Student: The target is the curli assembly protein CsgC from Alcaligenaceae: MARTRQSRPFFFRSMAMMAADLNLQVWLDSGTGAQAGMIVPYVQSPDSRVIDYQLQAIRQGASGTSRITQSGTVDLPADRPTALTQFSLSLGADDQCRIELLLFSQGVQAGVYRFACPRSH

The starting minibinder is: MEKFKLILPIKNKKEREKYYKIIQKIIKKLQKKIKKYGFDYLISFPPPNTKGPFYLELYFPKKYILIIKFRVKPIGDDKLLIEYEIILKKN

Folding the sequences together gives this model.
């Protein structure tokens, strides 16, 4: 069970309590140097912690559907932006593309974050 | 279908970083295979402290589904598993 055991205290108590307990900052950025043009999800936590992540990127268009799925466990140093992974996708002008990132702390879902895929133009 | 498995001895987690070059070389091979099958995607690189498996599934062009399963995983306290599997299916 994705750690929504019998209790859903964060769900019933509002997302504000969950955000206050973990206070994770999550964003997408571009890679640098040899990694230019890559999509890089970052997480920053005020406390040192271990985070599990699940990422899915889906592109849909006339040429078909592409899907990248990734998962892993990452150590987050306190107050330091930490890259979870990196990847790139080729996007046509009319492609739909979305990224979904799930974060887990100690088996409990810490957040769901959704992004449009960055485009070169 | 192509499979690859490598188990490396380690004495502590610090030695996993010594094997980072091996992991990057395998990732470069996988990237070349993705390109050879007509997909222009760069697979993700796990950060050095990533412990979980990752999978890549691609539909492009519509004739093919390319599945790459790549895993880097500690086994107990003294070994590191590196494995991949490549599956190419017609859609």
């Amino acid at each position: 069970m994705a750690r929504t055991r019998q209790s859903r205290p964060f769900f019933f108590r509002s997302m504000a309590m969950m955000a206050a307990d973990l206070n994770l900052q999550v964003w997408l950025d571009s890679g640098t140097g040899a990694q230019a043009g890559m999509i890089v999800p970052y997480v920053q936590s005020p406390d040192s912690r271990v985070i599990d992540y699940q990422l899915q990127a889906i592109r849909q268009g006339a040429s078909g559907t592409s899907r990248i799925t990734q998962s892993g466990t990452v150590d987050l140093p306190a107050d330091r932006p930490t890259a979870l992974t990196q990847f790139s996708l080729s996007l046509g002008a009319d492609d739909q593309c979305r990224i979904e990132l799930l974060l887990f702390s100690q088996g409990v879902q810490a957040g769901v974050y959704r992004f449009a895929c960055p485009r070169s133009h | 279908m192509e499979k690859f498995k490598l188990i490396l001895p380690i004495k502590n987690k610090k030695e996993r970083e010594k094997y980072y070059k091996i992991i990057q070389k395998i990732i470069k091979k996988l990237q070349k295979k993705i390109k050879k099958y007509g997909f222009d995607y760069l697979i993700s690189f796990p950060p050095p402290n990533t412990k979980g498996p990752f999978y890549l599934e691609l539909y492009f062009p519509k004739k093919y589904i390319l599945i790459i399963k790549f895993r880097v995983k500690p086994i107990g306290d003294d070994k590191l598993l590196i494995e991949y599997e490549i599956i190419l299916k017609k859609n």

Tutor: Every structure and outcome here is predicted, and none is measured.

Student: The first mutant combines Lys51Gln, Leu56Phe, Tyr59Ala and Lys62Leu. Binder Lys51 pairs backbones with target Thr73, Leu56 rests on target Ile68, and the other two only graze the target. What happens?

Tutor: It ranks lower than the start, with no reliable binding pose. Any of the four mutations could be responsible.

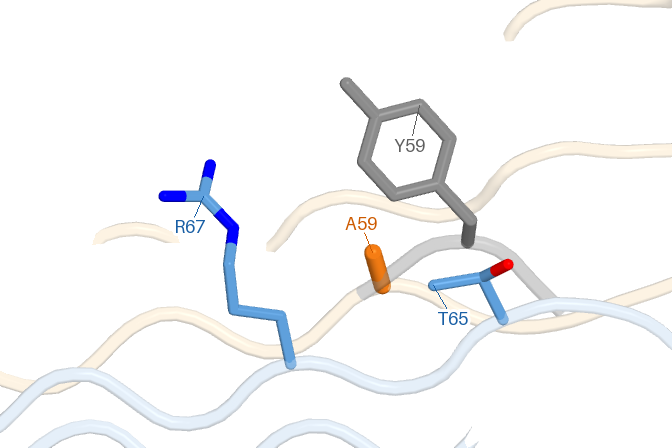
Tyr59Ala near target Thr65 and Arg67, with the old side chain gray, the new one orange and target residues blue. Here and below, any dashes link polar atoms that lie close in one sampled model; some don't hold up in repeat predictions, and the text doesn't count them.

Student: What about Tyr41Phe alone? This tyrosine, in the binder's second strand, hydrogen-bonds to target Ser66 and packs against target Ser66 and Leu89.

Tutor: The modelled interface deteriorates, leaving no clear pose. Only the hydroxyl is removed, which suggests that its hydrogen bond helps position the binder.

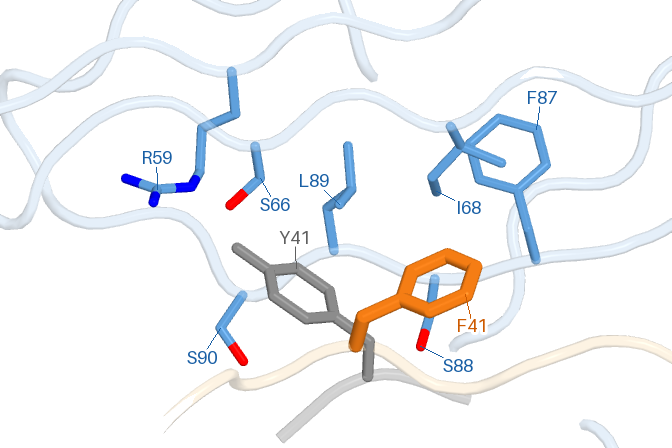
Tyr41Phe with target Ser66, Ile68, Phe87 and Leu89.

Student: Next come Asp40Ser, Tyr41Met, Leu42Tyr and Leu58Phe. Besides Tyr41's contacts, Asp40's backbone bonds to target Ser90, Leu42 meets target Met38, and Leu58 brushes target Arg67 and Ile68.

Tutor: This mutant ranks lower and cannot be placed reliably. Losing the tyrosine hydroxyl may contribute again, though the other mutations cloud the cause.

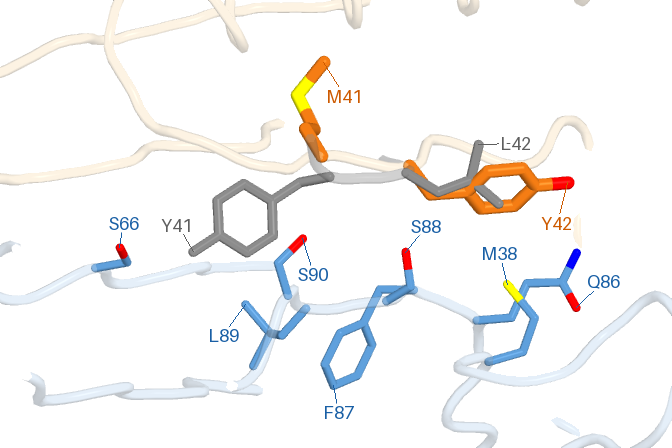
Tyr41Met and Leu42Tyr near target Met38, Ser66 and Leu89.

Student: And Asp40Pro, Phe54Ser, Leu56Tyr and Tyr59Phe? Asp40 bonds to target Ser90. In the binder's third strand, Phe54 lies against target Gln70, Leu56 against target Ile68, and Tyr59 makes little contact.

Tutor: It ranks lower, without a convincing pose. Proline removes a backbone hydrogen-bond donor and serine gives up packing surface, so either could hurt.

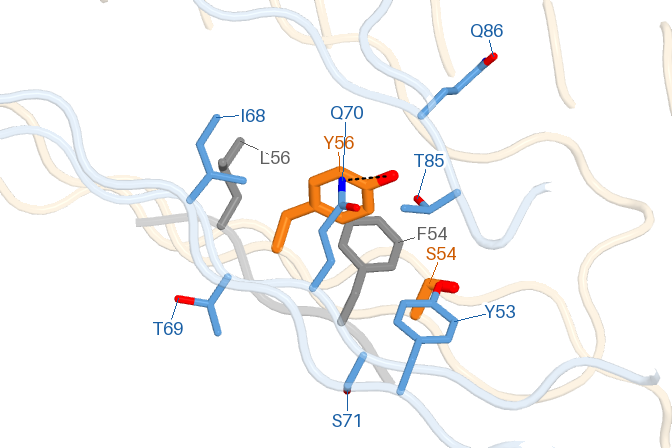
Leu56Tyr and Phe54Ser near target Ile68 and Gln70.

Student: How do Thr50Asn and Glu57Leu fare? Binder loop residue Thr50 touches target Gly72, and Glu57 pairs backbones with target Arg67.

Tutor: The modelled interface deteriorates, so the start remains the best design so far. No dependable pose emerges. Leucine could keep the backbone bond, but glutamate's charge may better suit the arginine.

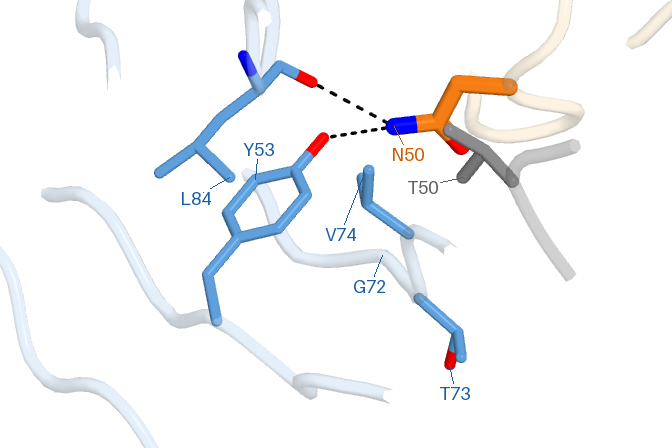
Thr50Asn near target Tyr53, Gly72 and Thr73.

Student: What of Ser44Ile with Pro53Glu? Ser44, in the second strand, hydrogen-bonds to target Gln70 and touches target Gln86. Pro53's backbone bonds to target Ser71.

Tutor: This mutant ranks higher, and both mutations carry forward. Ile44 packs against target Met38 and Gln86, while Glu53 makes only glancing contact. Binder Pro48 gains target Ala83 and Thr85, though Tyr41 and Pro47 lose some packing. Isoleucine's greasy, strand-favoring side chain plausibly helps, but its effect is not isolated.

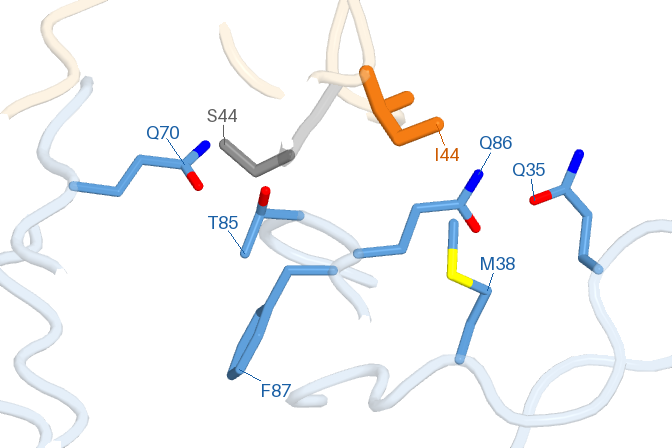
Ser44Ile with target Met38, Gln70 and Gln86.

Student: Now Pro48Asp, Asn49Gln, Leu56Ile and Lys62Gly. Pro48 has those new contacts, and Asn49 touches target Thr82 and bonds to target Ala83's backbone. Leu56 now meets target Gln70, and Lys62 skims target Ser63.

Tutor: It ranks far lower, with no trustworthy pose. Replacing proline and introducing glycine might loosen the binder's loops.

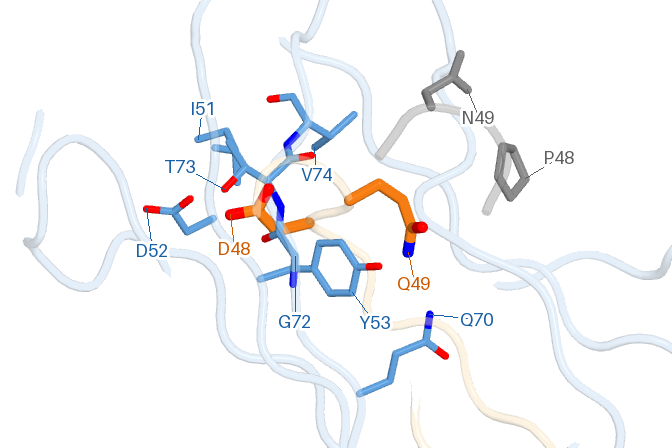
Asn49Gln and Pro48Asp, overlaid on the earlier design's pose, near target Tyr53, Gly72 and Thr73.

Student: What about Leu42Glu, Ile43Val, Asn49Gln and Gly52Trp? Leu42 grazes target Met38 and Ser88, Asn49 meets target Thr82 and Ala83, and Ile43 and Gly52 lack consistent contacts.

Tutor: The modelled interface improves greatly, making this the best design so far. The pose shifts: Glu42 touches target Met38 and pairs backbones with target Ser88, and Val43 packs against target Phe87. Ile44 pairs with target Gln86 and reaches target Gln35. Gln49 and Trp52 have no stable contacts here, and some loop packing disappears. Better pairing along the second strand probably explains the gain, though no single mutation can be credited.

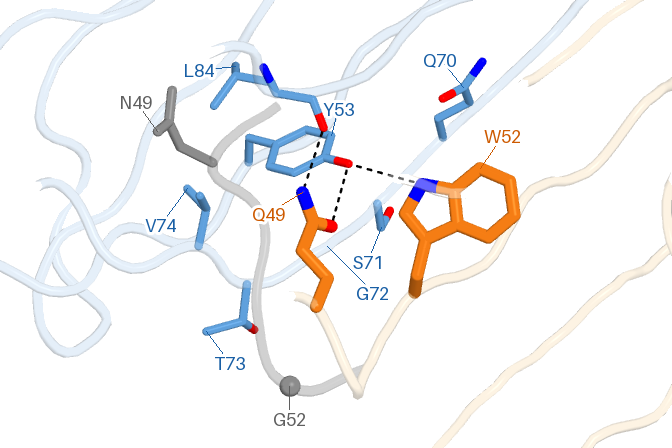
Asn49Gln and Gly52Trp near target Tyr53, Gln70 and Thr73, with the old binder overlaid on the new pose.

Student: Next are Tyr41Gln and Leu56Gln. Tyr41 now lies against target Ile68 and Phe87 and hydrogen-bonds to target Gln70. Leu56 just reaches target Ile68.

Tutor: The pair ranks far lower. Gln41 instead bonds to target Ser66 and touches target Leu89, Gln56 remains marginal, and Ile44 loses its newly gained contacts. Glutamine probably cannot replace a ring against that hydrophobic patch.

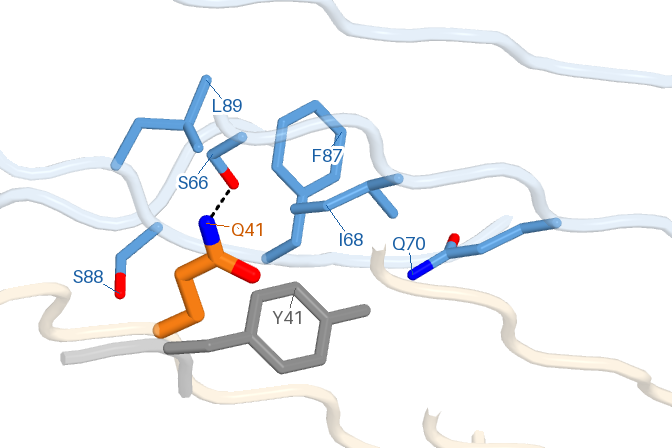
Tyr41Gln with target Ser66, Ile68, Gln70 and Phe87.

Student: And Glu42Lys, Glu53Pro, Phe54Leu and Leu58Ile? Glu42 meets target Met38 and Ser88, Glu53 brushes target Ser71, Phe54 rests on target Gln70, and Leu58 has no regular partner.

Tutor: The modelled interface deteriorates sharply, and the pose becomes uncertain. The charge reversal or a proline in the pairing strand could be responsible.

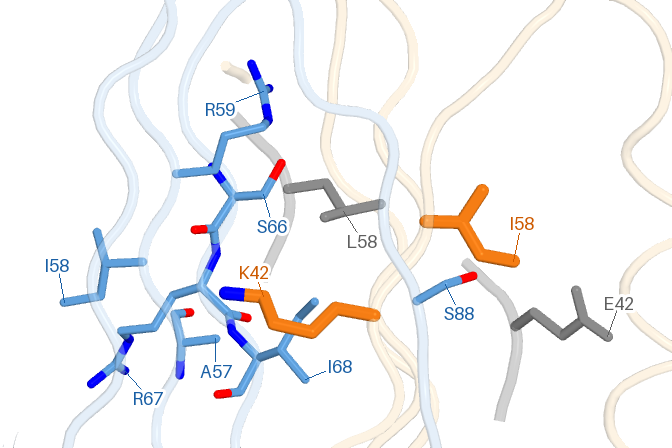
Glu42Lys and Leu58Ile, overlaid on the earlier design's pose, near target Ser66, Ile68 and Ser88.

Student: What does Phe54Leu do by itself, at that contact with target Gln70?

Tutor: It ranks higher and is kept. Leu54 still touches target Gln70, which binder Trp52 now also reaches, and binder Phe39 gains target Leu89. The smaller side chain may let its neighbors settle closer. A helpful mutation can thus hide within a losing combination.

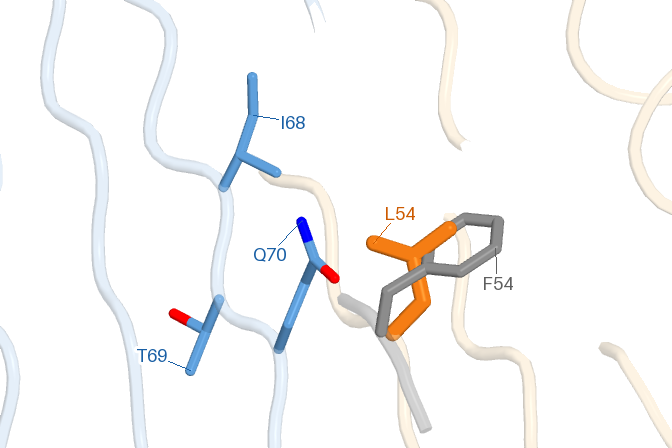
Phe54Leu beside target Ile68, Thr69 and Gln70.

Student: Then Phe39Tyr, Glu42Gln, Leu54Met and Tyr55Glu? Loop residue Phe39 nestles among target Arg59, Ser66, Ile68 and Leu89. Glu42 and Tyr55 pair backbones with target Ser88 and Thr69, and Leu54 touches target Gln70.

Tutor: This mutant ranks far lower. Positions 42, 54 and 55 keep their partners, but Tyr39 loses its contacts and Asp40 no longer pairs with target Ser90. The added hydroxyl may fit poorly in that partly hydrophobic site, displacing the loop.

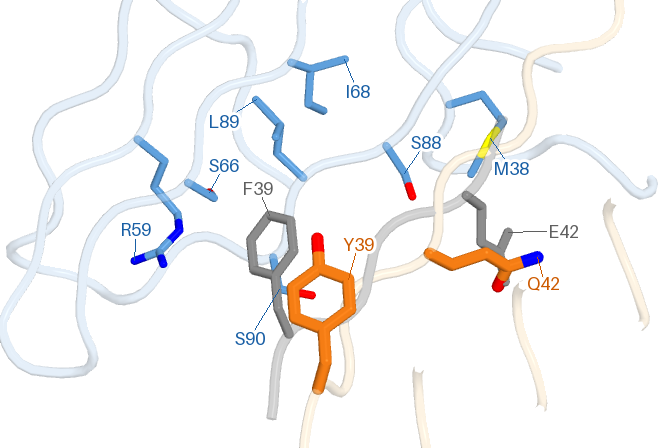
Phe39Tyr and Glu42Gln with target Arg59, Ile68, Ser88 and Leu89.

Student: How about Pro46Phe and Leu56Trp? Loop residue Pro46 skims target Tyr53, Leu84 and Thr85, while Leu56 sits against target Ile68.

Tutor: The modelled interface deteriorates greatly. Phe46 packs along target Ala83 to Gln86 and Trp56 keeps target Ile68. However, Phe39 loses target Ile68 and Leu89, and Trp52 loses target Gln70. Added bulk seems to create contacts at the expense of more useful ones.

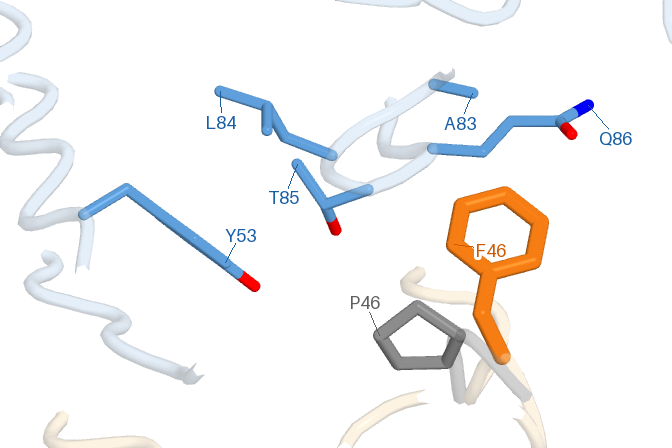
Pro46Phe near target Tyr53 and Ala83 to Gln86.

Student: And Leu56Ile alone, at the same contact with target Ile68?

Tutor: The ranking is essentially unchanged, and Leu56 stays. Isoleucine keeps that contact, presumably because its size and hydrophobicity match leucine's.

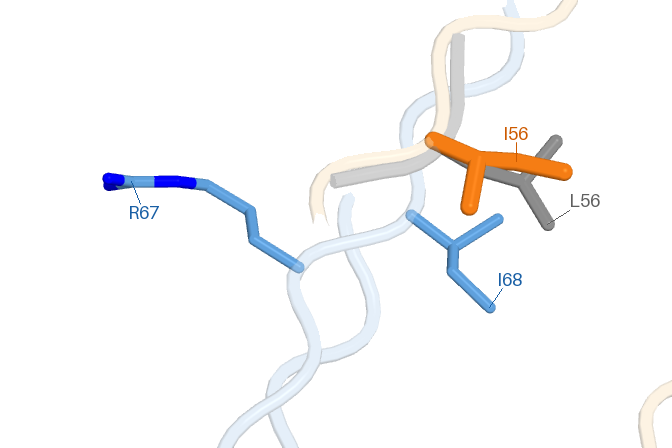
Leu56Ile beside target Arg67 and Ile68.

Student: What about Tyr59Asn with Lys89Ile? Binder Tyr59 pairs backbones with target Thr65 and packs against it. Binder Lys89, in the fifth strand, has no lasting target contact.

Tutor: It ranks lower. Asn59 keeps the backbone bond but loses the packing, and binder Pro61 leaves target Ser63, although Tyr41 gains target Leu89. The ring may steady this end of the strand, but Lys89Ile could also matter.

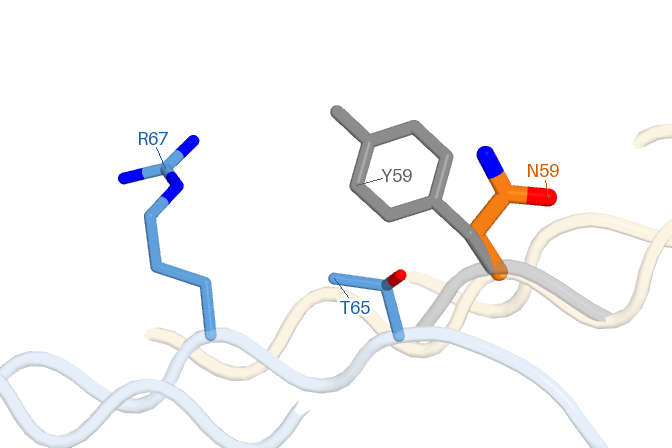
Tyr59Asn beside target Thr65 and Arg67.

Student: Next are Gln49Tyr, Lys51Tyr, Tyr55His and Tyr59Ser. In the best design so far, Gln49 touches target Tyr53 and Thr73 and hydrogen-bonds to that tyrosine and target Leu84's backbone. The others pair backbones with target Thr73, Thr69 and Thr65, respectively.

Tutor: That mutant ranks far lower. Those three pairings survive, but Tyr49 disengages, and binder Phe39, Asp40 and Val43 each lose contact with a partner. Tyrosine may be too bulky for glutamine's polar niche, though the cause could be shared.

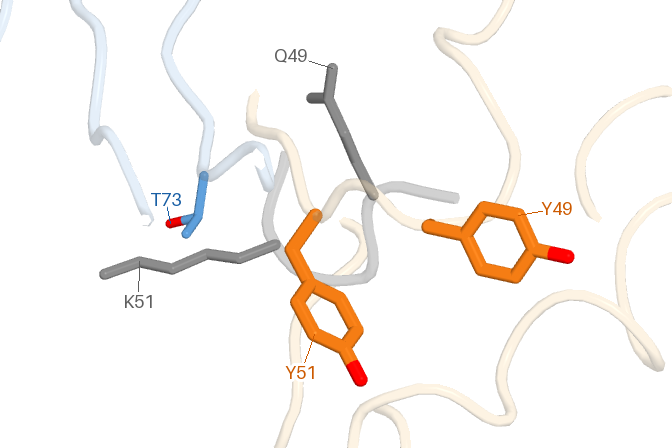
Gln49Tyr and Lys51Tyr near target Thr73, with the old binder overlaid on the new pose.

Student: And Glu42Asp, Tyr55Ala, Leu58Met and Pro61Leu? Glu42 and Tyr55 pair with target Ser88 and Thr69, Leu58 touches target Ser66, and Pro61 rests on target Ser63 and Gly64.

Tutor: The modelled interface deteriorates severely, leaving no credible pose. Aspartate and alanine favor strands less than the residues they replace, which might undermine both pairings.

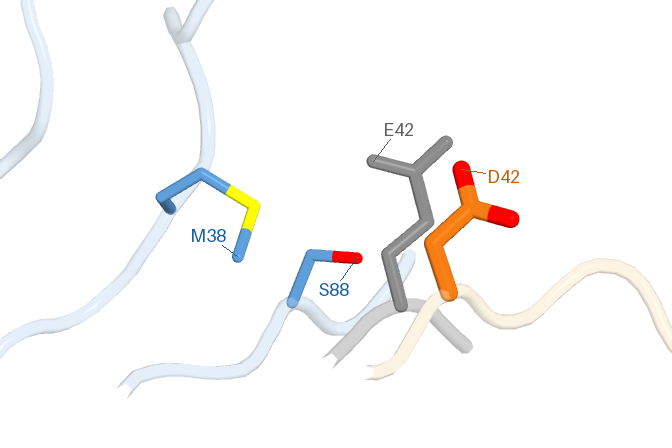
Glu42Asp near target Met38 and Ser88.

Student: What of Trp52Lys and Glu57Tyr? Trp52 hydrogen-bonds to target Tyr53 and lies against target Gln70. Glu57 has both a backbone bond and a salt bridge with target Arg67.

Tutor: It ranks far lower and has no well-defined pose. Losing the tryptophan's contacts, the salt bridge or both is a likely cause.

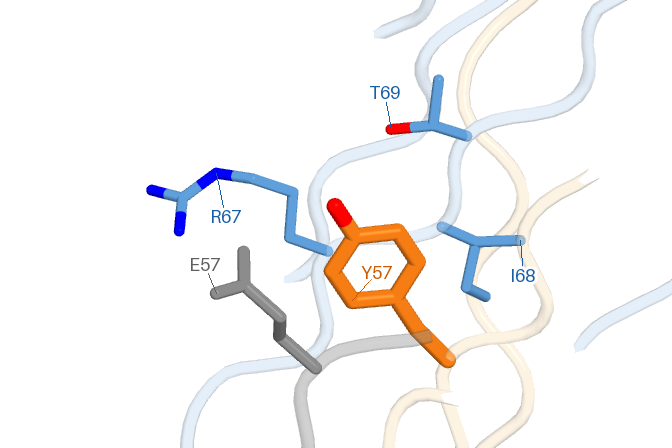
Glu57Tyr, overlaid on the earlier design's pose, near target Arg67, Ile68 and Thr69.

Student: Which design is best overall?

Tutor: The one carrying Leu42Glu, Ile43Val, Ser44Ile, Asn49Gln, Gly52Trp, Pro53Glu and Phe54Leu. It ranks far higher than the start, with a confidently predicted interface: MEKFKLILPIKNKKEREKYYKIIQKIIKKLQKKIKKYGFDYEVIFPPPQTKWELYLELYFPKKYILIIKFRVKPIGDDKLLIEYEIILKKN

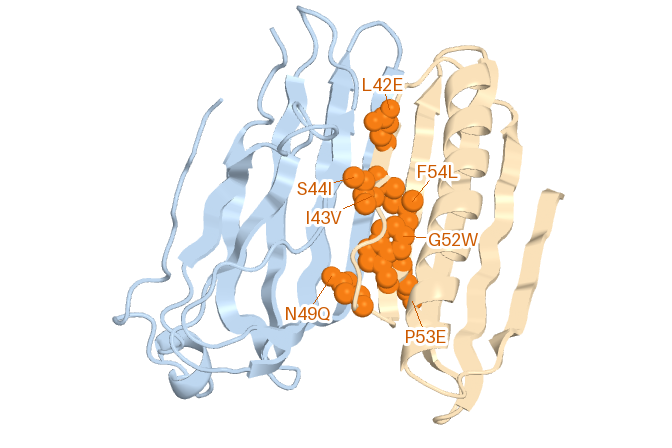
The final complex, with the target pale blue, the binder pale orange and side chains that differ from the start as orange spheres.

Student: So what does this target want from a binder?

Tutor: The predictions favor backbone pairing along two target segments. Binder positions 40, 42 and 44 pair with target Ser90, Ser88 and Gln86, and the odd positions from 51 to 59 run along target Thr73 back to Thr65.

Over target Ile68, Phe87 and Leu89, they favor phenylalanine at binder position 39, tyrosine with its hydroxyl at 41, valine at 43, and leucine or isoleucine at 56. Isoleucine at 44 covers target Met38, and leucine outranks phenylalanine at 54. Binder Gln49 and Trp52 supply hydrogen bonds to target Tyr53, Glu57 complements target Arg67, and Tyr59 covers target Thr65.

The predictions argue against removing the hydroxyl at 41 and, less certainly because those mutations come in groups, against adding one at 39, placing large rings at 46, 49 or 56, shrinking 59 or losing the negative charge at 57.